# Editing a minibinder along a strand of a DUF1508 protein

The starting design was a 92-residue minibinder that lay with one strand and one helix against its target, a DUF1508 domain-containing protein from Alphaproteobacteria. All structures and binding outcomes described here came from computational prediction, and none was measured.

Target sequence: MTDPSSRPFLIKKDAEGHFRLTVRTTRYNSQGYPLVTATLQDELFKTANAARAFAQENFKAKPGEYSTK

Starting binder sequence: MSEEEVLKRILTQFEIFSGIKVKEFSAYKNGWVFMKKKKTHYAARIKKRNGIFTFEFEKKSKSRLSRLEIEFDEKNVLYVIFDIVELMLLLL

Folding the sequences together gives this model.
């Protein structure tokens, strides 16, 4: 599996059959210490394509920036 | 600093700012600690591997699940605790 820093948008199907989007980012606090955060978005998607469209619209996701793992 | 010590520091600060109390600390098998406020359930866990802590925080209300995961260097624990708590508060 590739490093999630190059693929910040994780799309996985949950146990109830909905696709969910997790957005991973590296952020630095005011003192310069790094935190790598992954936040599961509230939205539920019927298809992986719908999740990708949401990521593109709301987070400017690009085609090579998705992962499934 | 141990996983348990770091988790307690994070959750103690979280309680101060949120009013959400830990039901009980548990390190057995899965390592999840559970909290509740009204009808909303929260769970937190921390693991250390290769000098990196991974803190997990979940909020479950009815059928909705919100989840936050934060990785940080073990050497930076004391410098990032409030940032972790701030991110948890944003999830509420």
């Amino acid at each position: 599996m590739t490093d999630p820093s190059s693929r910040p948008f994780l799309i996985k199907k949950d146990a109830e059959g909905h696709f969910r989007l997790t957005v991973r980012t590296t952020r630095y606090n005011s003192q310069g210490y790094p935190l790598v955060t992954a936040t599961l978005q509230d939205e539920l998607f019927k298809t992986a394509n719908a999740a990708r469209a949401f990521a593109q619209e709301n987070f400017k996701a690009k085609p090579g920036e998705y992962s499934t793992k | 600093m141990s996983e348990e010590e770091v988790l307690k520091r994070i959750l103690t600060q979280f309680e101060i700012f949120s009013g959400i109390k830990v039901k009980e600390f548990s390190a057995y098998k899965n390592g999840w600690v559970f909290m509740k406020k009204k009808k909303t359930h929260y769970a937190a866990r921390i693991k250390k591997r290769n000098g990196i802590f991974t803190f997990e925080f979940e909020k479950k209300s009815k059928s909705r699940l919100s989840r936050l995961e934060i990785e940080f260097d073990e050497k930076n624990v004391l410098y990032v605790i409030f940032d972790i708590v701030e991110l948890m508060l944003l999830l509420l």

The binder's fourth strand paired with a target strand through backbone hydrogen bonds, joining binder R67, E69 and E71 to target L40, A38 and V36, respectively. At one end, binder L65 rested on target L40 and bonded through its backbone to target R20, while binder S66 hydrogen-bonded to target D42. Farther along, binder I70 sat against target L35 and T37, and binder E71 formed a salt bridge with target R24.

The binder's second helix supplied the rest. Its N76 and Y79 leaned on target Y33, V80 and D83 met target L35, and L87 lay against target R27. Y79 and D83 also hydrogen-bonded to target N29.

Each mutant was built from and compared with the template, meaning the best design up to that point.

## V80Q

The edit V80Q, in the second helix, was predicted to be neutral. Glutamine kept valine's contact with target L35, reached Y33, and hydrogen-bonded to the target backbone at Y33 and P34. Binder F72 also settled onto L35, but binder S66 lost its bond to target D42 and binder D83 its packing against target N29. Gains and losses may have cancelled, and the template kept valine.

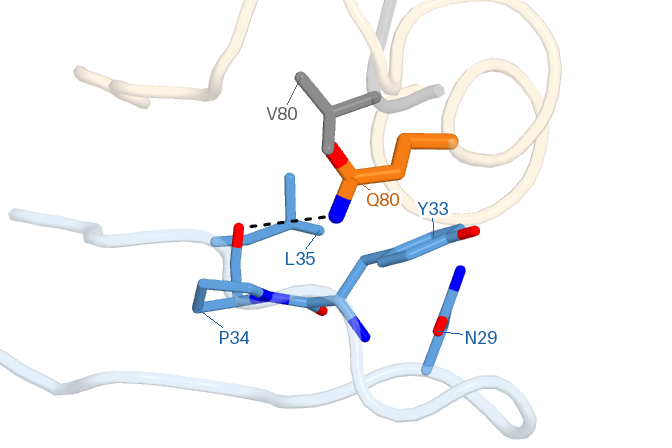
V80Q beside target N29, Y33, P34 and L35, with the old side chain in gray, the new one in orange and target residues in blue. Only one of the repeated predictions is pictured each time, with dashes for its possible hydrogen bonds; the description keeps to bonds found in a majority of the models.

## F72W

On the fourth strand, F72W underperformed in silico. Phenylalanine had only grazed target P34, and the larger tryptophan did no more. The contacts did not explain the decline, and the edit was dropped.

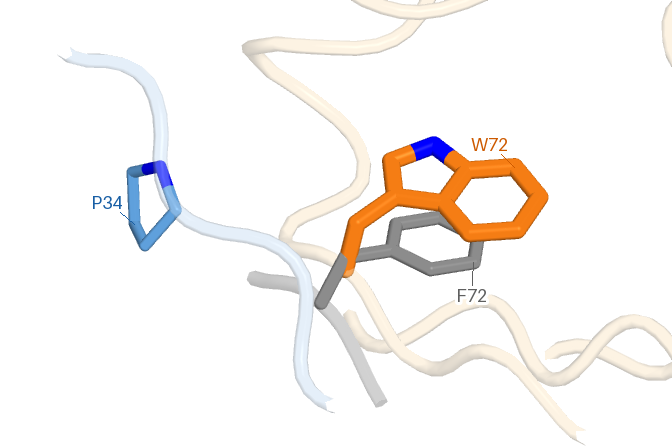
F72W next to target P34.

## V80R

Back on the helix, V80R was predicted to be strongly deleterious. Valine had rested on target L35, whereas the mutant could not be placed reliably on the target. Since glutamine had been tolerated, polarity alone seemed an unlikely cause. Arginine's charge or greater length probably fitted poorly beside that leucine.

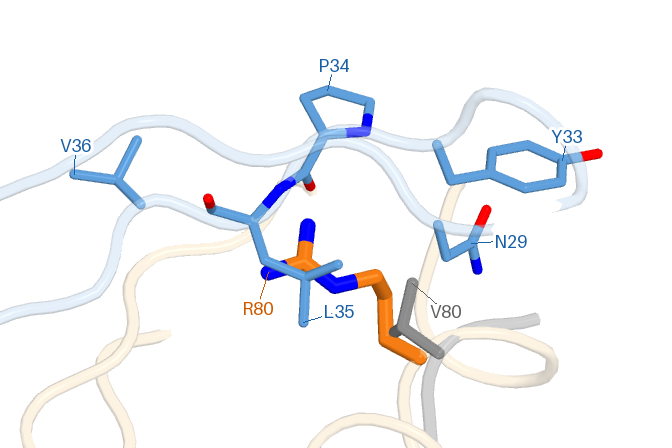
V80R laid onto the template's pose, with target N29, Y33, P34, L35 and V36.

## F72K

The F72K mutant fell far short of the template in silico and had no dependable binding pose. Phenylalanine's faint contact with target P34 hardly accounted for so large a loss. With tryptophan also disfavored, a hydrophobic ring of this size may have supported the binder's own packing.

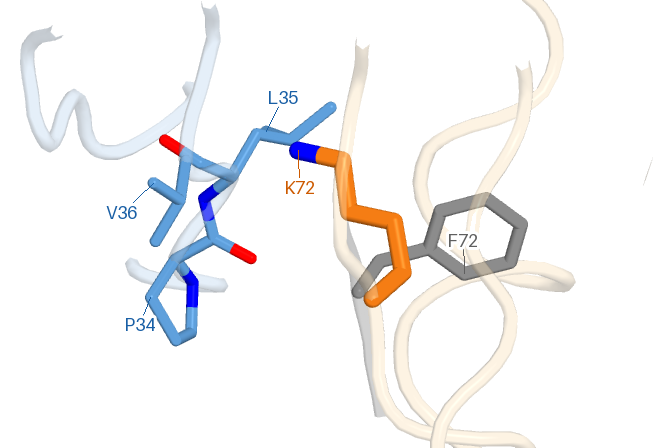
F72K superimposed on the template's pose, near target P34, L35 and V36.

## S66K

S66K, on the fourth strand, was predicted to be beneficial. Serine had hydrogen-bonded to target D42, while lysine only brushed it. Opposite charges attract without close contact, so a positive side chain near this aspartate may have been worth more than the lost bond. The mutant became the template.

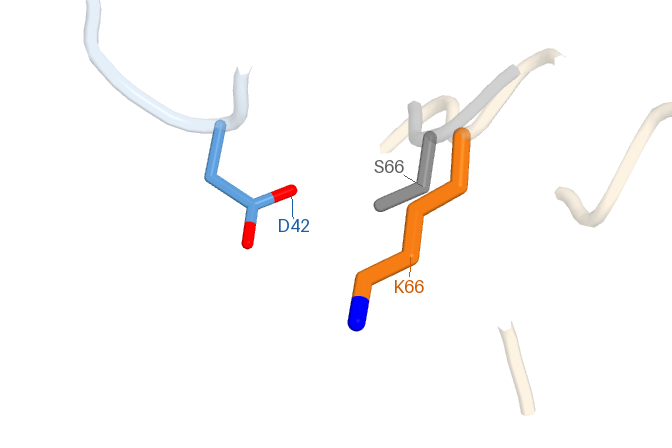
S66K beside target D42.

## N76L

The helix edit N76L underperformed in silico and was set aside. Both asparagine and leucine lay against target Y33, so the contacts offered no clear reason. Extra hydrophobicity was apparently not enough to suit that tyrosine.

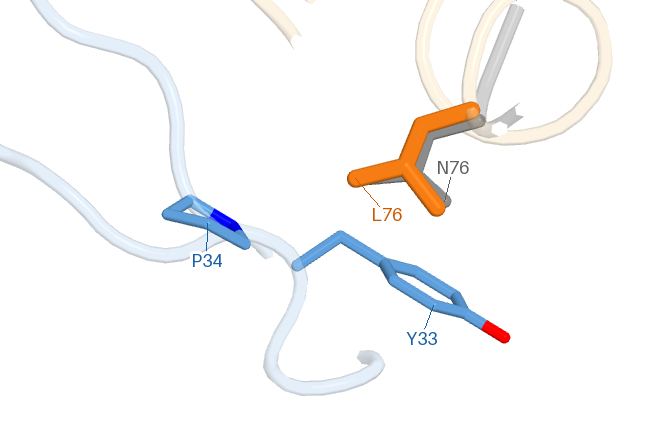
N76L with target Y33 and P34.

## L65Q

For the strand edit L65Q, the prediction was sharply deleterious. Leucine had covered target L40 and made a backbone hydrogen bond to target R20. Glutamine lost both interactions and merely skimmed target R20 and D42. The nonpolar contact probably held this end of the strand in place, which would explain how a side-chain edit cost a backbone bond.

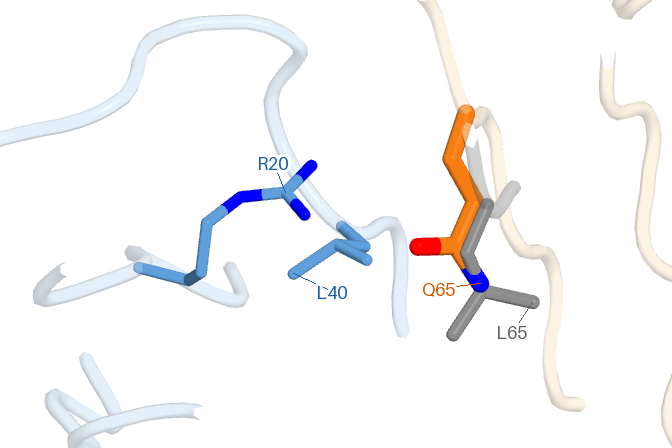
L65Q near target R20 and L40.

## I70K

In the middle of the paired strand, I70K underperformed badly in silico. Isoleucine had nestled against target L35 and T37, and with lysine no trustworthy pose emerged. The edit likely put a charge into a sheltered spot while removing a β-branched residue well suited to strands.

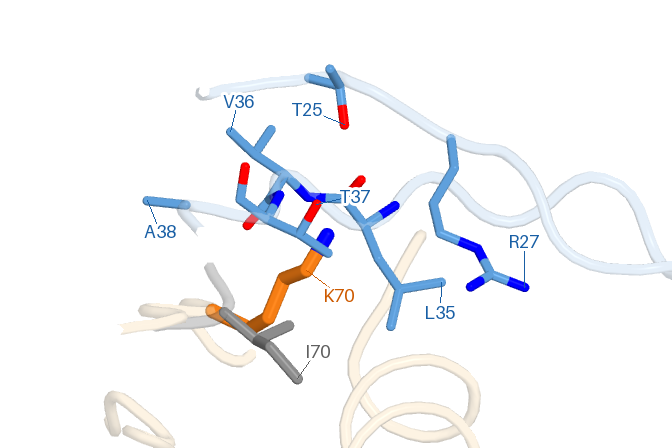
I70K placed on the template's pose, among target T25, R27, L35, V36, T37 and A38.

## K62G, E69T and E71D

Together, K62G, E69T and E71D were predicted to be deleterious. Binder position 62, in a loop, had no lasting target contact before or after. Positions 69 and 71 kept their backbone bonds to target A38 and V36, but the shorter aspartate lacked the salt bridge to target R24. That loss may have contributed, as may glycine's flexibility, but the effects could not be separated.

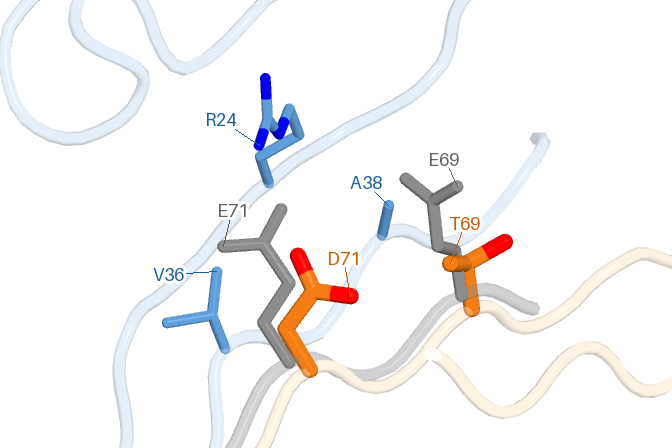
E71D and E69T with target R24, V36 and A38.

## N30D, L65M and N76H

The mutant combining N30D, L65M and N76H outperformed the template in silico. Binder position 30, in a loop, still made no consistent target contact. Methionine, nonpolar like leucine, preserved the packing against target L40 and the backbone bond to target R20. Histidine met target Y33 as asparagine had, now with a ring that was both aromatic and polar.

Elsewhere, binder K66 came to rest against target D42, and binder E71 lost its salt bridge to target R24, suggesting that the bridge was dispensable. No single edit could take the credit, and all three joined S66K in the template.

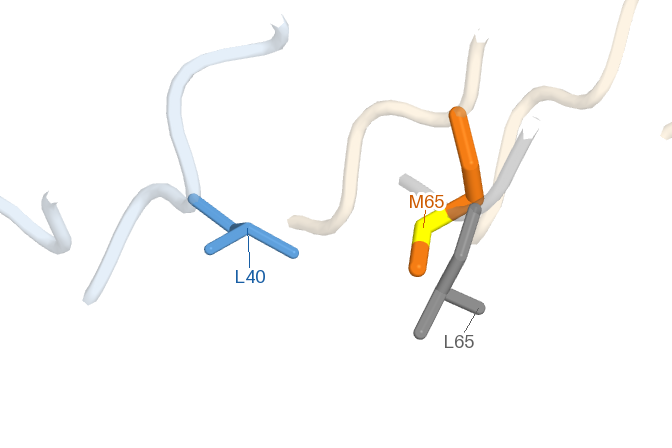
L65M against target L40.

## K8R

K8R, in the first helix, came out neutral in silico. Neither lysine nor arginine engaged the target steadily, and the positive charge was conserved. The template retained K8.

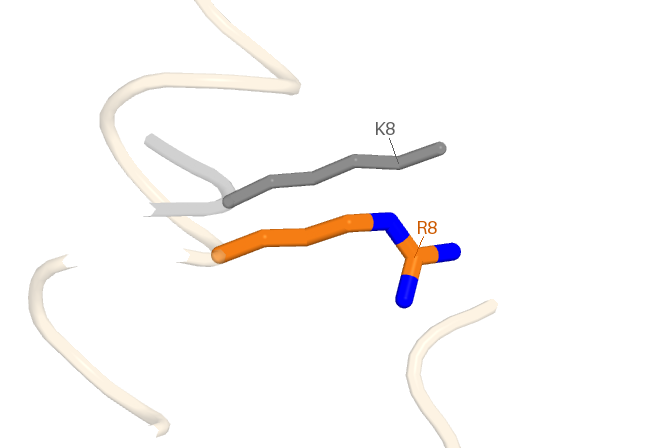
K8R, with no target residue near enough to be drawn.

## R67E, E69K and E71A

The strand edits R67E, E69K and E71A were jointly predicted to be highly deleterious. The backbone bonds to target L40, A38 and V36 survived, as did the packing of position 67 against L40. Next door, however, binder M65 let go of target R20 and L40, and binder K66 no longer rested on target D42. The two charge reversals may have unsettled that end of the strand, though no edit was tested alone.

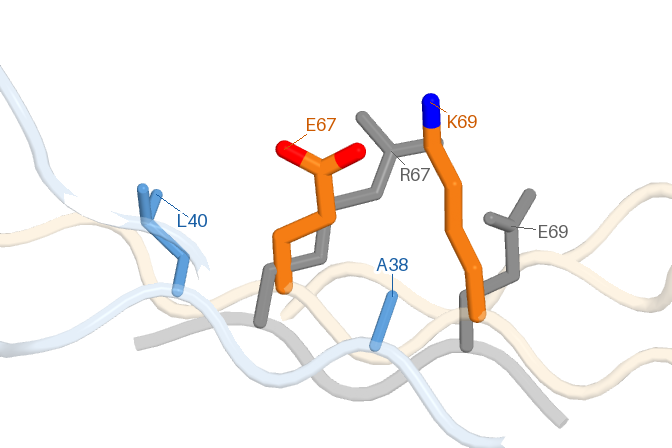
R67E and E69K alongside target A38 and L40.

## E69S

On its own, E69S underperformed by a wide margin in silico. Serine kept glutamate's backbone bond to target A38, leaving the result unexplained by contacts. Losing the charge could have mattered, or the small serine could have supported the strand less well.

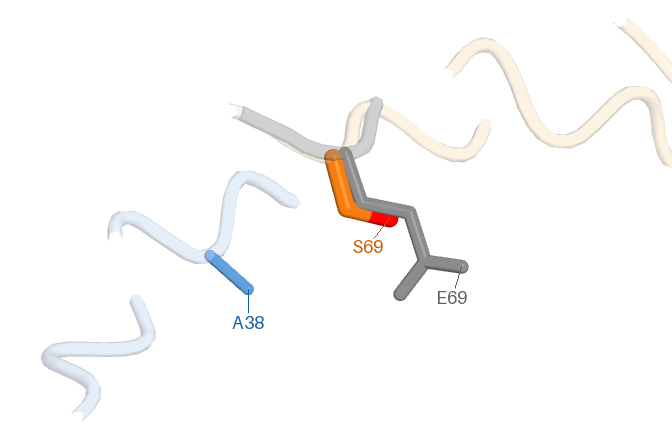
E69S opposite target A38.

## L91F

Near the end of the second helix, L91F was predicted to be beneficial. Leucine had scarcely reached target T39, whereas phenylalanine packed against it. The larger ring presumably closed a gap between the helix and the target strand, where threonine offers a methyl group for nonpolar contact. This edit was carried into the template.

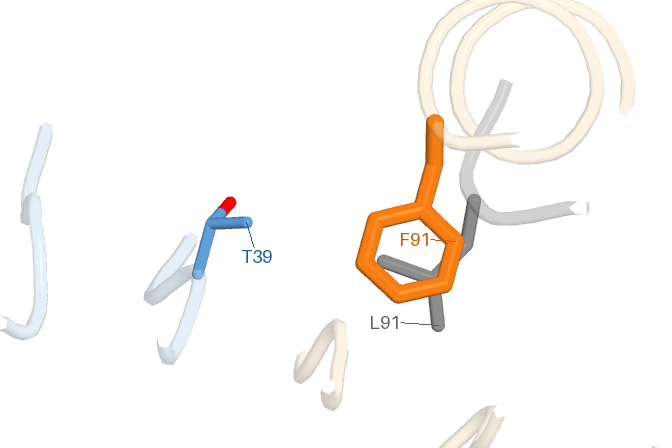
L91F beside target T39.

## K60R, E69T and E71S

A mutant with K60R, E69T and E71S performed on a par with the template in silico and was not adopted. Binder position 60, on the third strand, had no stable target contact either way, and the backbone bonds to target A38 and V36 persisted.

In this combination, then, neither glutamate was essential. Threonine's β-branching may have supported the strand at position 69 where serine could not, although the accompanying edits might also have compensated.

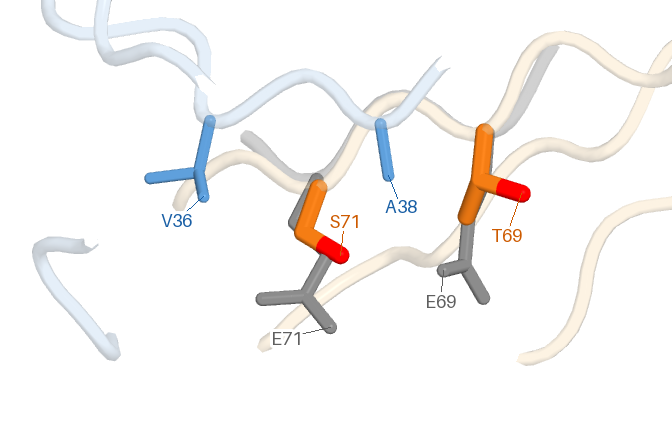
E71S and E69T across from target V36 and A38.

## I70Y

I70Y was predicted to be severely deleterious. Isoleucine had fitted against target L35 and T37, but the tyrosine mutant found no convincing placement. Taken with the lysine result, this suggested a snug nonpolar site with little room for a longer side chain or a polar tip.

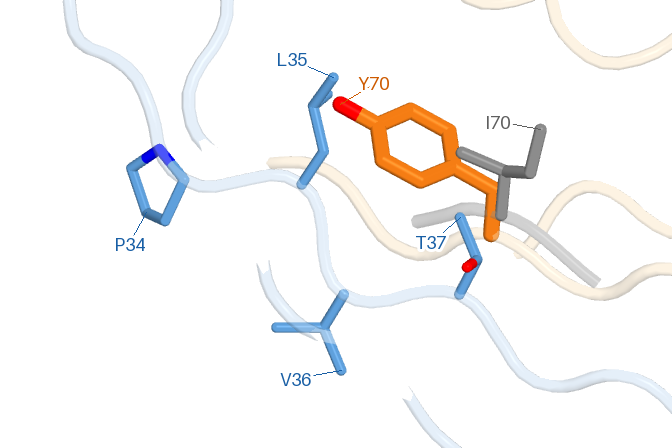
I70Y overlaid on the template's pose, with target P34, L35, V36 and T37.

## The design with N30D, L65M, S66K, N76H and L91F

The best design overall was the template that emerged from L91F, which also carried N30D, L65M, S66K and N76H. It far outperformed the starting design in silico, and its interface was predicted with confidence.

Final binder sequence: MSEEEVLKRILTQFEIFSGIKVKEFSAYKDGWVFMKKKKTHYAARIKKRNGIFTFEFEKKSKSRMKRLEIEFDEKHVLYVIFDIVELMLLFL

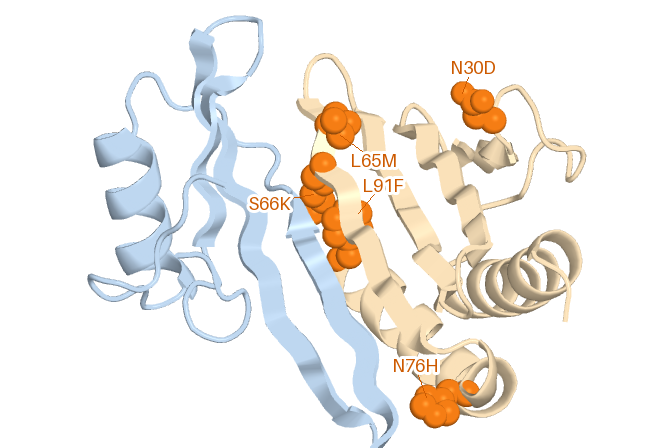
The whole final complex, with the target in pale blue, the binder in pale orange and side chains that differ from the start as orange spheres.

## What this target wanted from a binder

The predictions favored a binder strand paired with the target backbone at V36, A38 and L40 and secured by nonpolar side chains. That meant isoleucine at binder position 70 against target L35 and T37, leucine or methionine at 65 against target L40, and phenylalanine at 72. Lysine was preferred to serine at 66, near target D42. Glutamate suited position 69, with threonine tolerated in one combination, while the salt bridge from 71 appeared optional.

On the binder's helix, they favored phenylalanine at 91 against target T39 and accepted valine or glutamine at 80 over target L35. Asparagine or histidine served at 76 beside target Y33, though histidine was only tested alongside other edits. Binder Y79, D83 and L87 completed the interface but were never varied.

The predictions argued against lysine or tyrosine at binder position 70, lysine or tryptophan at 72, arginine at 80, glutamine at 65, leucine at 76, serine at 69, and the combination that reversed the charges at 67 and 69. Intact backbone pairing did not ensure good predicted binding, and neither did added hydrogen bonds: each side chain also had to suit its surroundings in size, shape and charge.